# An antibody Fv against a response regulator receiver domain

The starting design is an antibody Fv whose heavy and light chains sit together over a helix of the target and the loop leading into it. The target is a response regulator receiver domain-containing protein from Reichenbachiella.

Target sequence: MLRKALIVDDEDDIGLMVSRILTKEGLQAEHVNRIAAAKDKVQDGEYQAYLLDLNLPDGTGFDLIPLIRAQSPNARVIVISAHDGVYEMERVAQEKVHTFIKKPFTKSQIIEAIQGLEVQ

Starting design: VH: QITLKESGPTLVKPTQTLTLTCTVSGFSITNVLIHWIRQPPGKALEWLGVILNPNIIKYNAAFMSRLTITKDNSKNQVVLTMNNMDPVDTATYYCARDPGAIIKEAYWGQGTLVTVSS VL: DIQMTQSPSSLSASVGDRVTITCKASQDVSNRLAWYQQKPGKAPKLLIYDATSLQTGVPDRFSGSGYGTDFTFTISSLQPEDIATYFCQQLYSMPVTFGQGTKLEIK

Modelled complex:
């Protein structure tokens, strides 16, 4: 079984780039570009990793985390964001985010963030 | 009662390593950002870095090569290590918690003056 | 890194005067700006958070305004106990950065 990842990012070029990196590392990657679409994916499936942008056209990516935790309590949440301020990092702490990656990012940062990810 | 207290040597010789400990009372540091900030005498504050956990640490690029911040949740302590000290590093060193999205309060230690001199 | 440029660097005013200090960010920091008071030999004390919000227990003669890059801190009627250095802090992006400070004196 392939490890599955959901990428939530409103910049389609970033979603495609991250998807290619993860697929090359052996993951099944899916990309959506808004919170509403991500909610449907969270309800319909289970992912071992969630890669979330914070600023989305229909709200903040942080709002997905309670839904993710209700569905998959041990899923790895990775935040990829242009914003690494004190408020964002405090919320990262509160939501027990595994890794925070500031945009722009490197391929190795994405690869490192999914190290040790287990198939459920 | 919330307190942060910096402890460690107040006099360090050039090239030596500084180790400062921030001891926190009144809240658990486990899921809280703790910052290190310094102020050279008569000058502006300089942010050194912040730690949440081993996976989430940020350093000021100007100090990054000689700066390490670690956290011991069981002792409720945050430790700053700064290698290769120089007289220009003479400053009051603070540990602090900044106002956040939910808790709008700032908590600063009283600070400790570290003098770097032969 | 986001630079915070504060002016004036020093200011002398009389009790009862309106005092205005400005802080300009080199990049947009939204409302993620704080104002601090620091008295000699002491740690900074938070006065204003989120650019405009008064911290609990801070007198209402202190106020903040602005959004984005241009911010203003005001003391509506200066009191003798307001002698201090005042500075801004941006919390929008790491590294956290501070204004150089404004030393306020009473004539």
């Amino acid at each position: 079984m392939l490890r599955k990842a959901l990428i939530v990012d409103d910049e389609d070029d970033i979603g495609l780039m991250v998807s290619r990196i993860l697929t090359k590392e052996g993951l099944q990657a899916e990309h959506v570009n808004r919170i509403a679409a991500a909610k449907d994916k969270v309800q319909d499936g289970e992912y071992q990793a969630y890669l979330l942008d914070l600023n989305l056209p229909d709200g903040t990516g942080f709002d997905l985390i309670p839904l993710i935790r209700a569905q998959s309590p041990n899923a790895r949440v990775i935040v990829i964001s242009a914003h690494d301020g004190v408020y964002e990092m405090e919320r990262v702490a509160q939501e027990k985010v595994h890794t925070f990656i500031k945009k722009p990012f490197t391929k190795s940062q994405i690869i490192e963030a999914i190290q040790g990810l287990e198939v459920q | 009662q919330i307190t942060l207290k910096e402890s460690g040597p107040t006099l360090v010789k050039p090239t030596q390593t500084l180790t400062l400990t921030c001891t926190v009372s009144g809240f658990s540091i486990t899921n809280v950002l703790i910052h290190w900030i310094r102020q050279p005498p008569g000058k502006a504050l300089e942010w050194l870095g912040v730690i949440l956990n081993p996976n989430i640490i940020k350093y000021n690029a100007a100090f990054m090569s000689r700066l390490t911040i670690t956290k011991d949740n069981s002792k409720n302590q945050v430790v700053l290590t700064m290698n290769n000290m120089d007289p220009v590093d003479t400053a009051t060193y603070y540990c602090a918690r900044d106002p956040g999205a939910i808790i709008k309060e700032a908590y600063w230690g009283q600070g400790t003056l570290v003098t770097v001199s032969s | 890194d986001i630079q915070m440029t504060q002016s004036p660097s020093s200011l002398s005013a009389s009790v009862g005067d309106r005092v205005t200090i400005t802080c300009k960010a080199s990049q947009d920091v939204s409302n993620r700006l704080a104002w601090y008071q620091q008295k000699p030999g002491k740690a900074p004390k938070l006065l204003i958070y989120d650019a405009t919000s008064l911290q609990t227990g801070v007198p209402d003669r202190f106020s903040g305004s602005g959004y984005g890059t241009d911010f203003t801190f005001t003391i509506s009627s200066l009191q003798p106990e307001d002698i201090a250095t005042y500075f801004c802090q941006q919390l929008y992006s790491m590294p956290v950065t501070f204004g150089q400070g404004t030393k306020l004196e009473i004539k």

Every structure and outcome here is a model's prediction, plausible but untested by experiment. Numbering runs sequentially along each chain, and binder residues are marked heavy or light.

The light chain covers target His83 to Glu88, with light Arg32 forming a salt bridge to Glu88. Heavy Leu33 and Leu52 lie against the helix, heavy Lys58 pairs with target Asp84, and the backbone of CDR-H3 hydrogen-bonds to target Glu90.

## CDR-H3 and the helix

With heavy Ala101 changed to Leu, does the binder still hold onto the target as well? Yes, just as well, the model predicts. Leucine keeps the contact with target Tyr87 and the backbone bond to Glu90, and also reaches Arg91, to no evident benefit. The starting design remains the incumbent, the best so far.

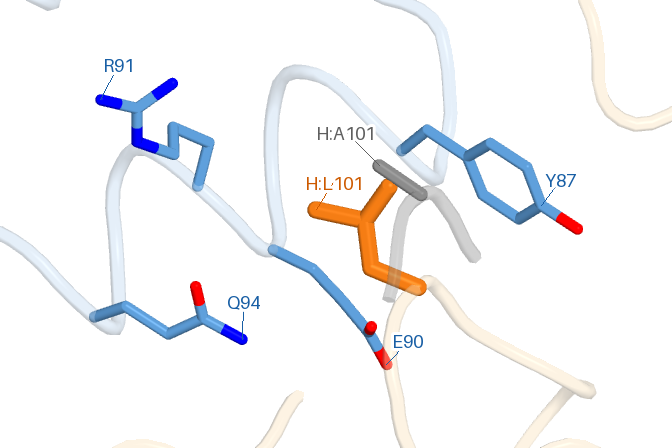
Heavy Ala101 (gray) to Leu (orange), with target Tyr87, Glu90, Arg91 and Gln94 in blue. Each close-up shows one of several predicted models, with close polar atoms joined by dashes; some don't hold up in repeat predictions, and the text doesn't count them.

Might heavy Gly100 to Met be expected to bind more poorly? Yes, poorer binding is expected. Glycine only grazes target Tyr87 and Glu90, and the methionine variant cannot be placed reliably, so contacts offer no explanation. Glycine stays.

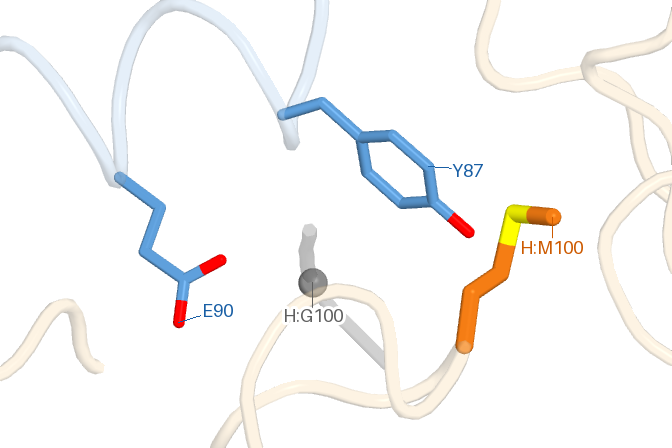
Heavy Gly100 to Met, laid onto the earlier design's pose, beside target Tyr87 and Glu90.

What does heavy Asp98 to Val do to recognition of the target? Predicted recognition improves. Aspartate hardly meets target Val86, whereas valine rests against it, and removing a charge beside this nonpolar residue plausibly helps. Heavy Ile102 and Ile103 gain contacts with target Glu90, although the light chain loses hydrogen bonds to Asp84 and Gly85. This variant becomes the incumbent.

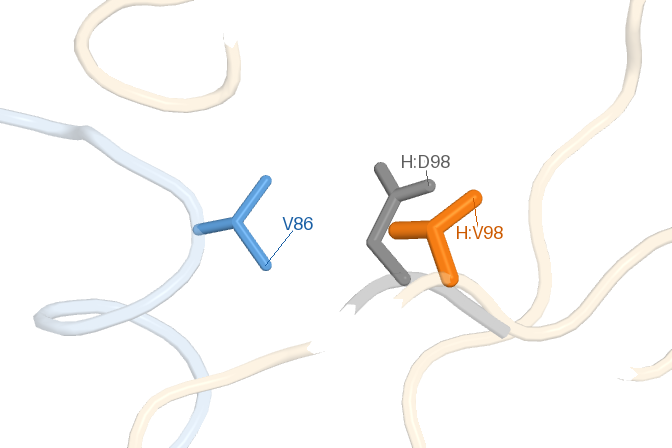
Heavy Asp98 to Val, beside target Val86.

## Around target Val86 and Met89

Do light Tyr92 to Pro and light Ser93 to Pro together bind more tightly than the incumbent? No, modelled binding is essentially unchanged. Light Tyr92 lies against target His83 and bonds to it through the backbone; its replacement meets Val86 instead, while light Pro93 makes no lasting contact. The binder shifts, trading contacts elsewhere, and neither edit is kept.

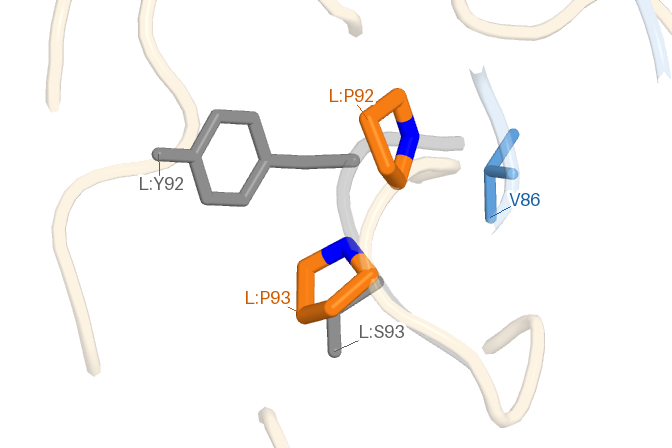
Light Tyr92 to Pro and Ser93 to Pro near target Val86, with the old binder laid onto the new pose.

Does heavy Leu33 to Phe gain or lose affinity? It loses predicted affinity. Leucine sits against target Met89, and phenylalanine touches both Met89 and Ala93. The extra contact does not explain the loss, though the larger, rigid ring may fit the helix less comfortably. Leucine stays.

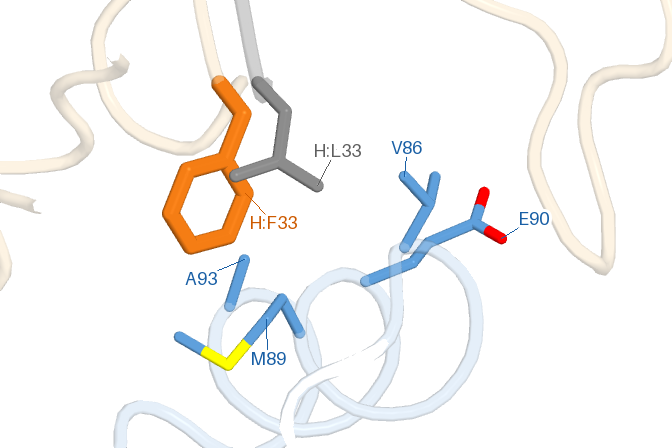
Heavy Leu33 to Phe, with target Val86, Met89, Glu90 and Ala93.

Would light Ser93 to Ala tighten or loosen the grip? Neither, by the prediction. In the incumbent, serine only brushes target Asp84, Gly85 and Lys102, and alanine brushes just Gly85. The hydroxyl seems dispensable, but the edit brings no gain and is dropped.

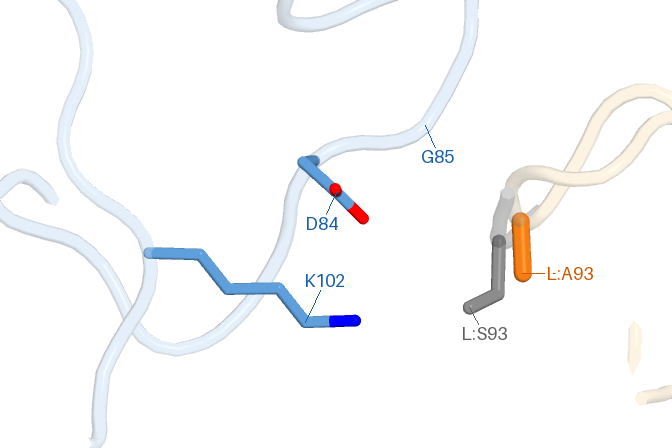
Light Ser93 to Ala, with target Asp84, Gly85 and Lys102.

Does the binder hold on as well after light Leu91 to Gly? Yes, its computed hold is about the same. Side-chain packing on target Val86 disappears, as does the salt bridge from light Arg32 to target Glu88. The bond between the backbones of light residue 91 and target Val86 survives, and may be what matters here. The incumbent stands.

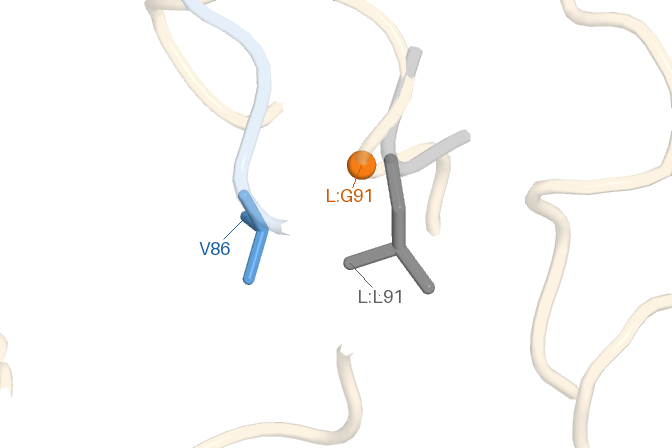
Light Leu91 to Gly, beside target Val86.

Might heavy Val98 to Leu bind more poorly? No, similar binding is expected. Leucine only skims target Val86, and light Tyr92 loses its contacts with target His83. This suggests that the earlier gain at heavy position 98 owes more to replacing aspartate with something nonpolar than to precise packing. Valine stays.

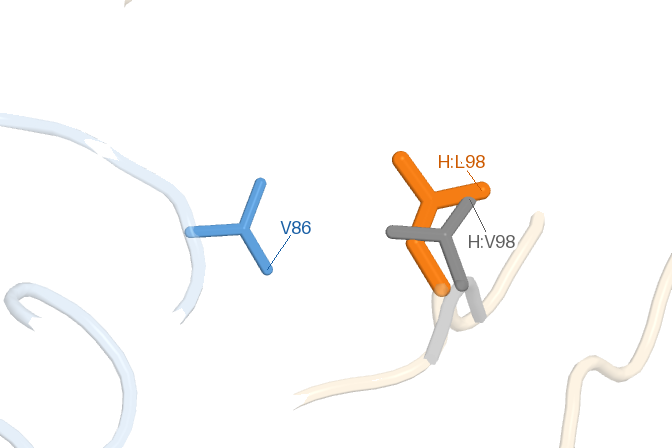
Heavy Val98 to Leu, beside target Val86.

## The target's strand and the edges of the site

How do heavy Ile56 to Asn and light Arg32 to Glu, made together, affect recognition? It improves in the model. Heavy Ile56 simply leans on target His98, whereas asparagine hydrogen-bonds to the backbone of His98 and Phe100 and lies against Thr99. An amide can both donate and accept hydrogen bonds, which suits exposed strand backbone.

Light Glu32 keeps arginine's contact with target Tyr87, but replaces the salt bridge to Glu88 with neighbouring negative charges. Asparagine therefore looks the likelier contributor, though this round cannot separate the two. Both edits enter the incumbent.

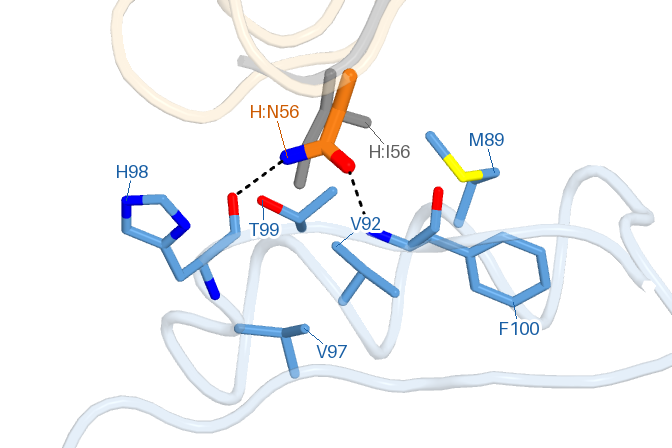
Heavy Ile56 to Asn, with target Met89, Val92 and Val97 through Phe100.

Does the heavy Lys104 to Trp variant bind more tightly than the incumbent? No, predicted binding is weaker. Lysine scarcely reaches target Tyr87, and tryptophan finds no stable partner on the target. These contacts leave the loss unexplained, although a bulky ring might disturb CDR-H3 itself. Lysine stays.

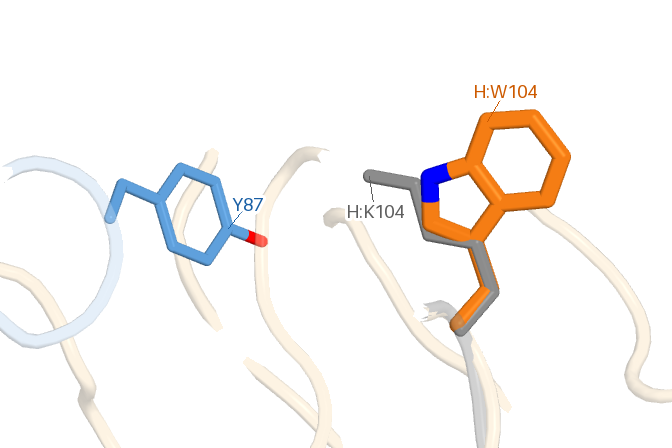
Heavy Lys104 to Trp, near target Tyr87.

Is affinity gained or lost with heavy Lys58 to Arg? The model predicts a gain. By this round, lysine makes only glancing contact with target Asp84, Met89, Phe100 and Lys102. Arginine forms a salt bridge to Asp84, lies against it and Met89, and hydrogen-bonds to the backbone of Phe100. Its broad guanidinium group probably lets it span the target's loop and strand at once. The edit is carried forward.

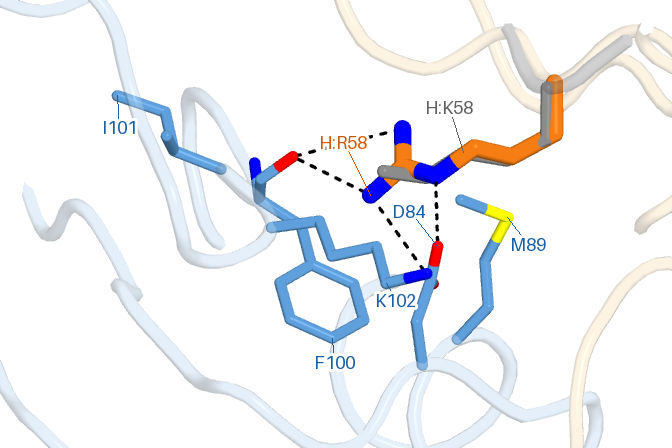
Heavy Lys58 to Arg, with target Asp84, Met89, Phe100, Ile101 and Lys102.

## The heavy chain along the helix

Would heavy Ile102 to Glu tighten or loosen the grip? Neither is expected. Isoleucine touches target Glu90, Arg91 and Gln94, while glutamate packs only against Gln94 and forms no salt bridge with Arg91. Both keep the backbone bond to Glu90, which may explain the tolerance. Isoleucine stays.

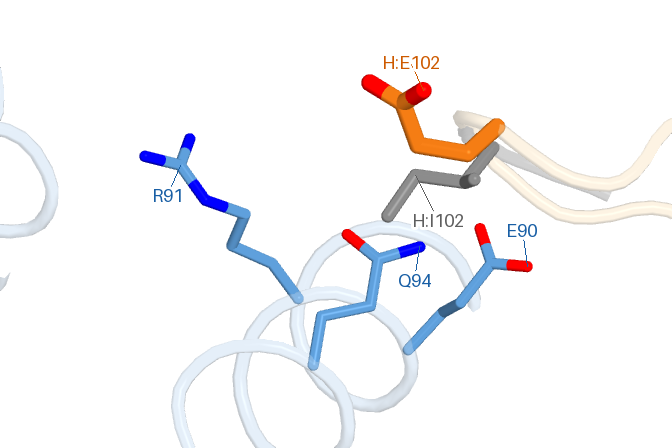
Heavy Ile102 to Glu, with target Glu90, Arg91 and Gln94.

After heavy Pro99 to Ile, does the binder hold on as well as before? Yes, just as well in the model. Either residue lies at the fringe of target Val86 and Tyr87. Heavy His35 gains contact with Val86, while heavy Ile103 lets go of target Glu90 and light Leu91 of Tyr87. The incumbent is unchanged.

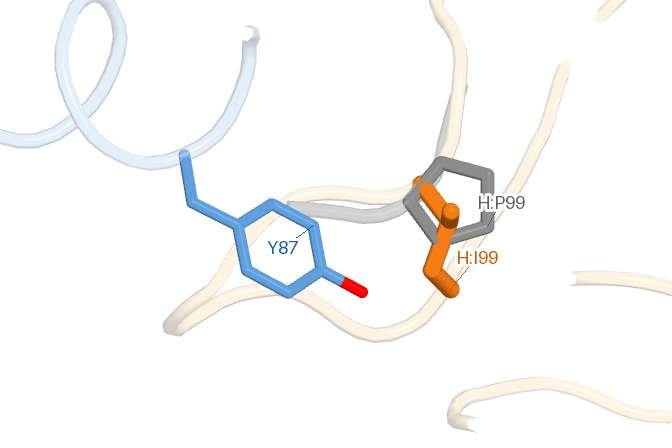
Heavy Pro99 to Ile, near target Tyr87.

Might heavy Gly100 to Leu be expected to weaken binding? No, predicted binding is similar. Leucine settles against target Val86 and Tyr87, which glycine hardly reaches, but heavy Ala101 and Ile102 lose their backbone bonds to target Glu90. The gains and losses may cancel. Methionine fares worse on the starting design, yet this position evidently need not always be small. Glycine is retained.

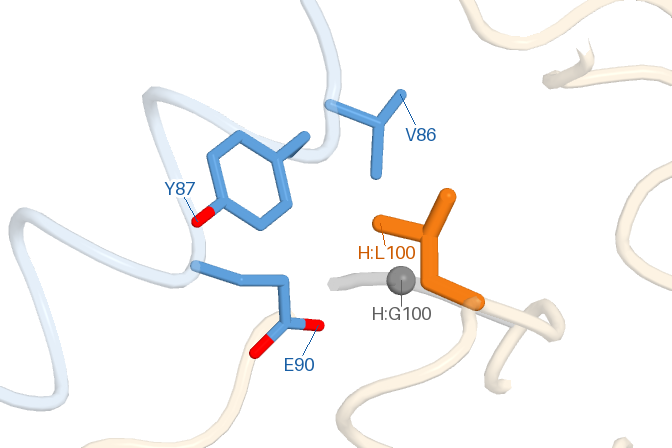
Heavy Gly100 to Leu, with target Val86, Tyr87 and Glu90.

What happens to recognition with heavy Leu52 to Arg and heavy Ile103 to Met together? Predicted recognition suffers greatly. Arginine meets target Ala93 as leucine does, and methionine keeps the backbone bond to target Glu90 but loses the packing there. Heavy Asn55 loses contact with target His98, and heavy Asn56 loses both bonds to the target's backbone. A long, charged residue may unsettle CDR-H2, but neither edit is tested alone. Both are rejected.

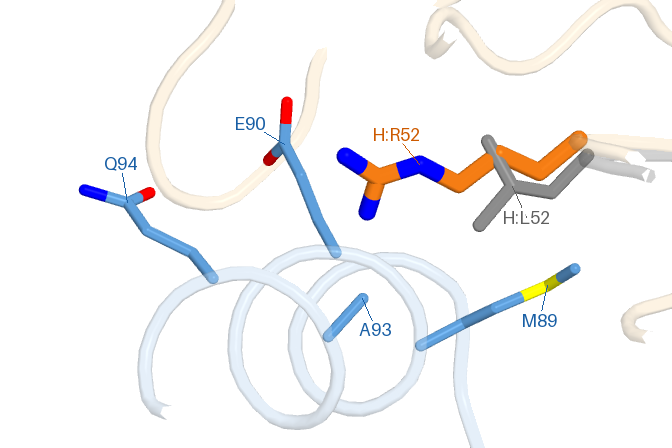
Heavy Leu52 to Arg near target Met89, Glu90, Ala93 and Gln94, with the old binder laid onto the new pose.

## The whole interface

The best design carries heavy Ile56 to Asn, Lys58 to Arg and Asp98 to Val, plus light Arg32 to Glu. It is predicted to bind far better than the start, with a confidently modelled interface.

Final design: VH: QITLKESGPTLVKPTQTLTLTCTVSGFSITNVLIHWIRQPPGKALEWLGVILNPNNIRYNAAFMSRLTITKDNSKNQVVLTMNNMDPVDTATYYCARVPGAIIKEAYWGQGTLVTVSS VL: DIQMTQSPSSLSASVGDRVTITCKASQDVSNELAWYQQKPGKAPKLLIYDATSLQTGVPDRFSGSGYGTDFTFTISSLQPEDIATYFCQQLYSMPVTFGQGTKLEIK

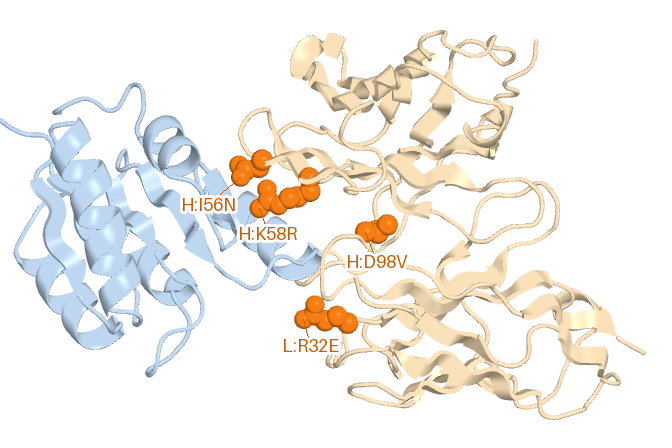
The final complex, with the target pale blue, the binder pale orange and side chains that differ from the start as orange spheres.

So what does this target want? Near its strand, the predictions favor polar side chains that bond to backbone: an arginine at heavy 58 that also pairs with target Asp84, and probably an amide at heavy 56. Along the helix they favor aliphatic residues, with leucine at heavy 33, valine or leucine at heavy 98, and perhaps leucine at heavy 52.

Backbone hydrogen bonds supply much of the rest, from heavy 101 to 103 onto target Glu90, and from light 91, 92 and 94 onto target Val86, His83 and Asp84. Several side chains there can change with little predicted effect, and a salt bridge to target Glu88 appears optional. The predictions disfavor aspartate at heavy 98, phenylalanine at heavy 33, methionine at heavy 100, tryptophan at heavy 104 and, above all, arginine at heavy 52 combined with methionine at heavy 103.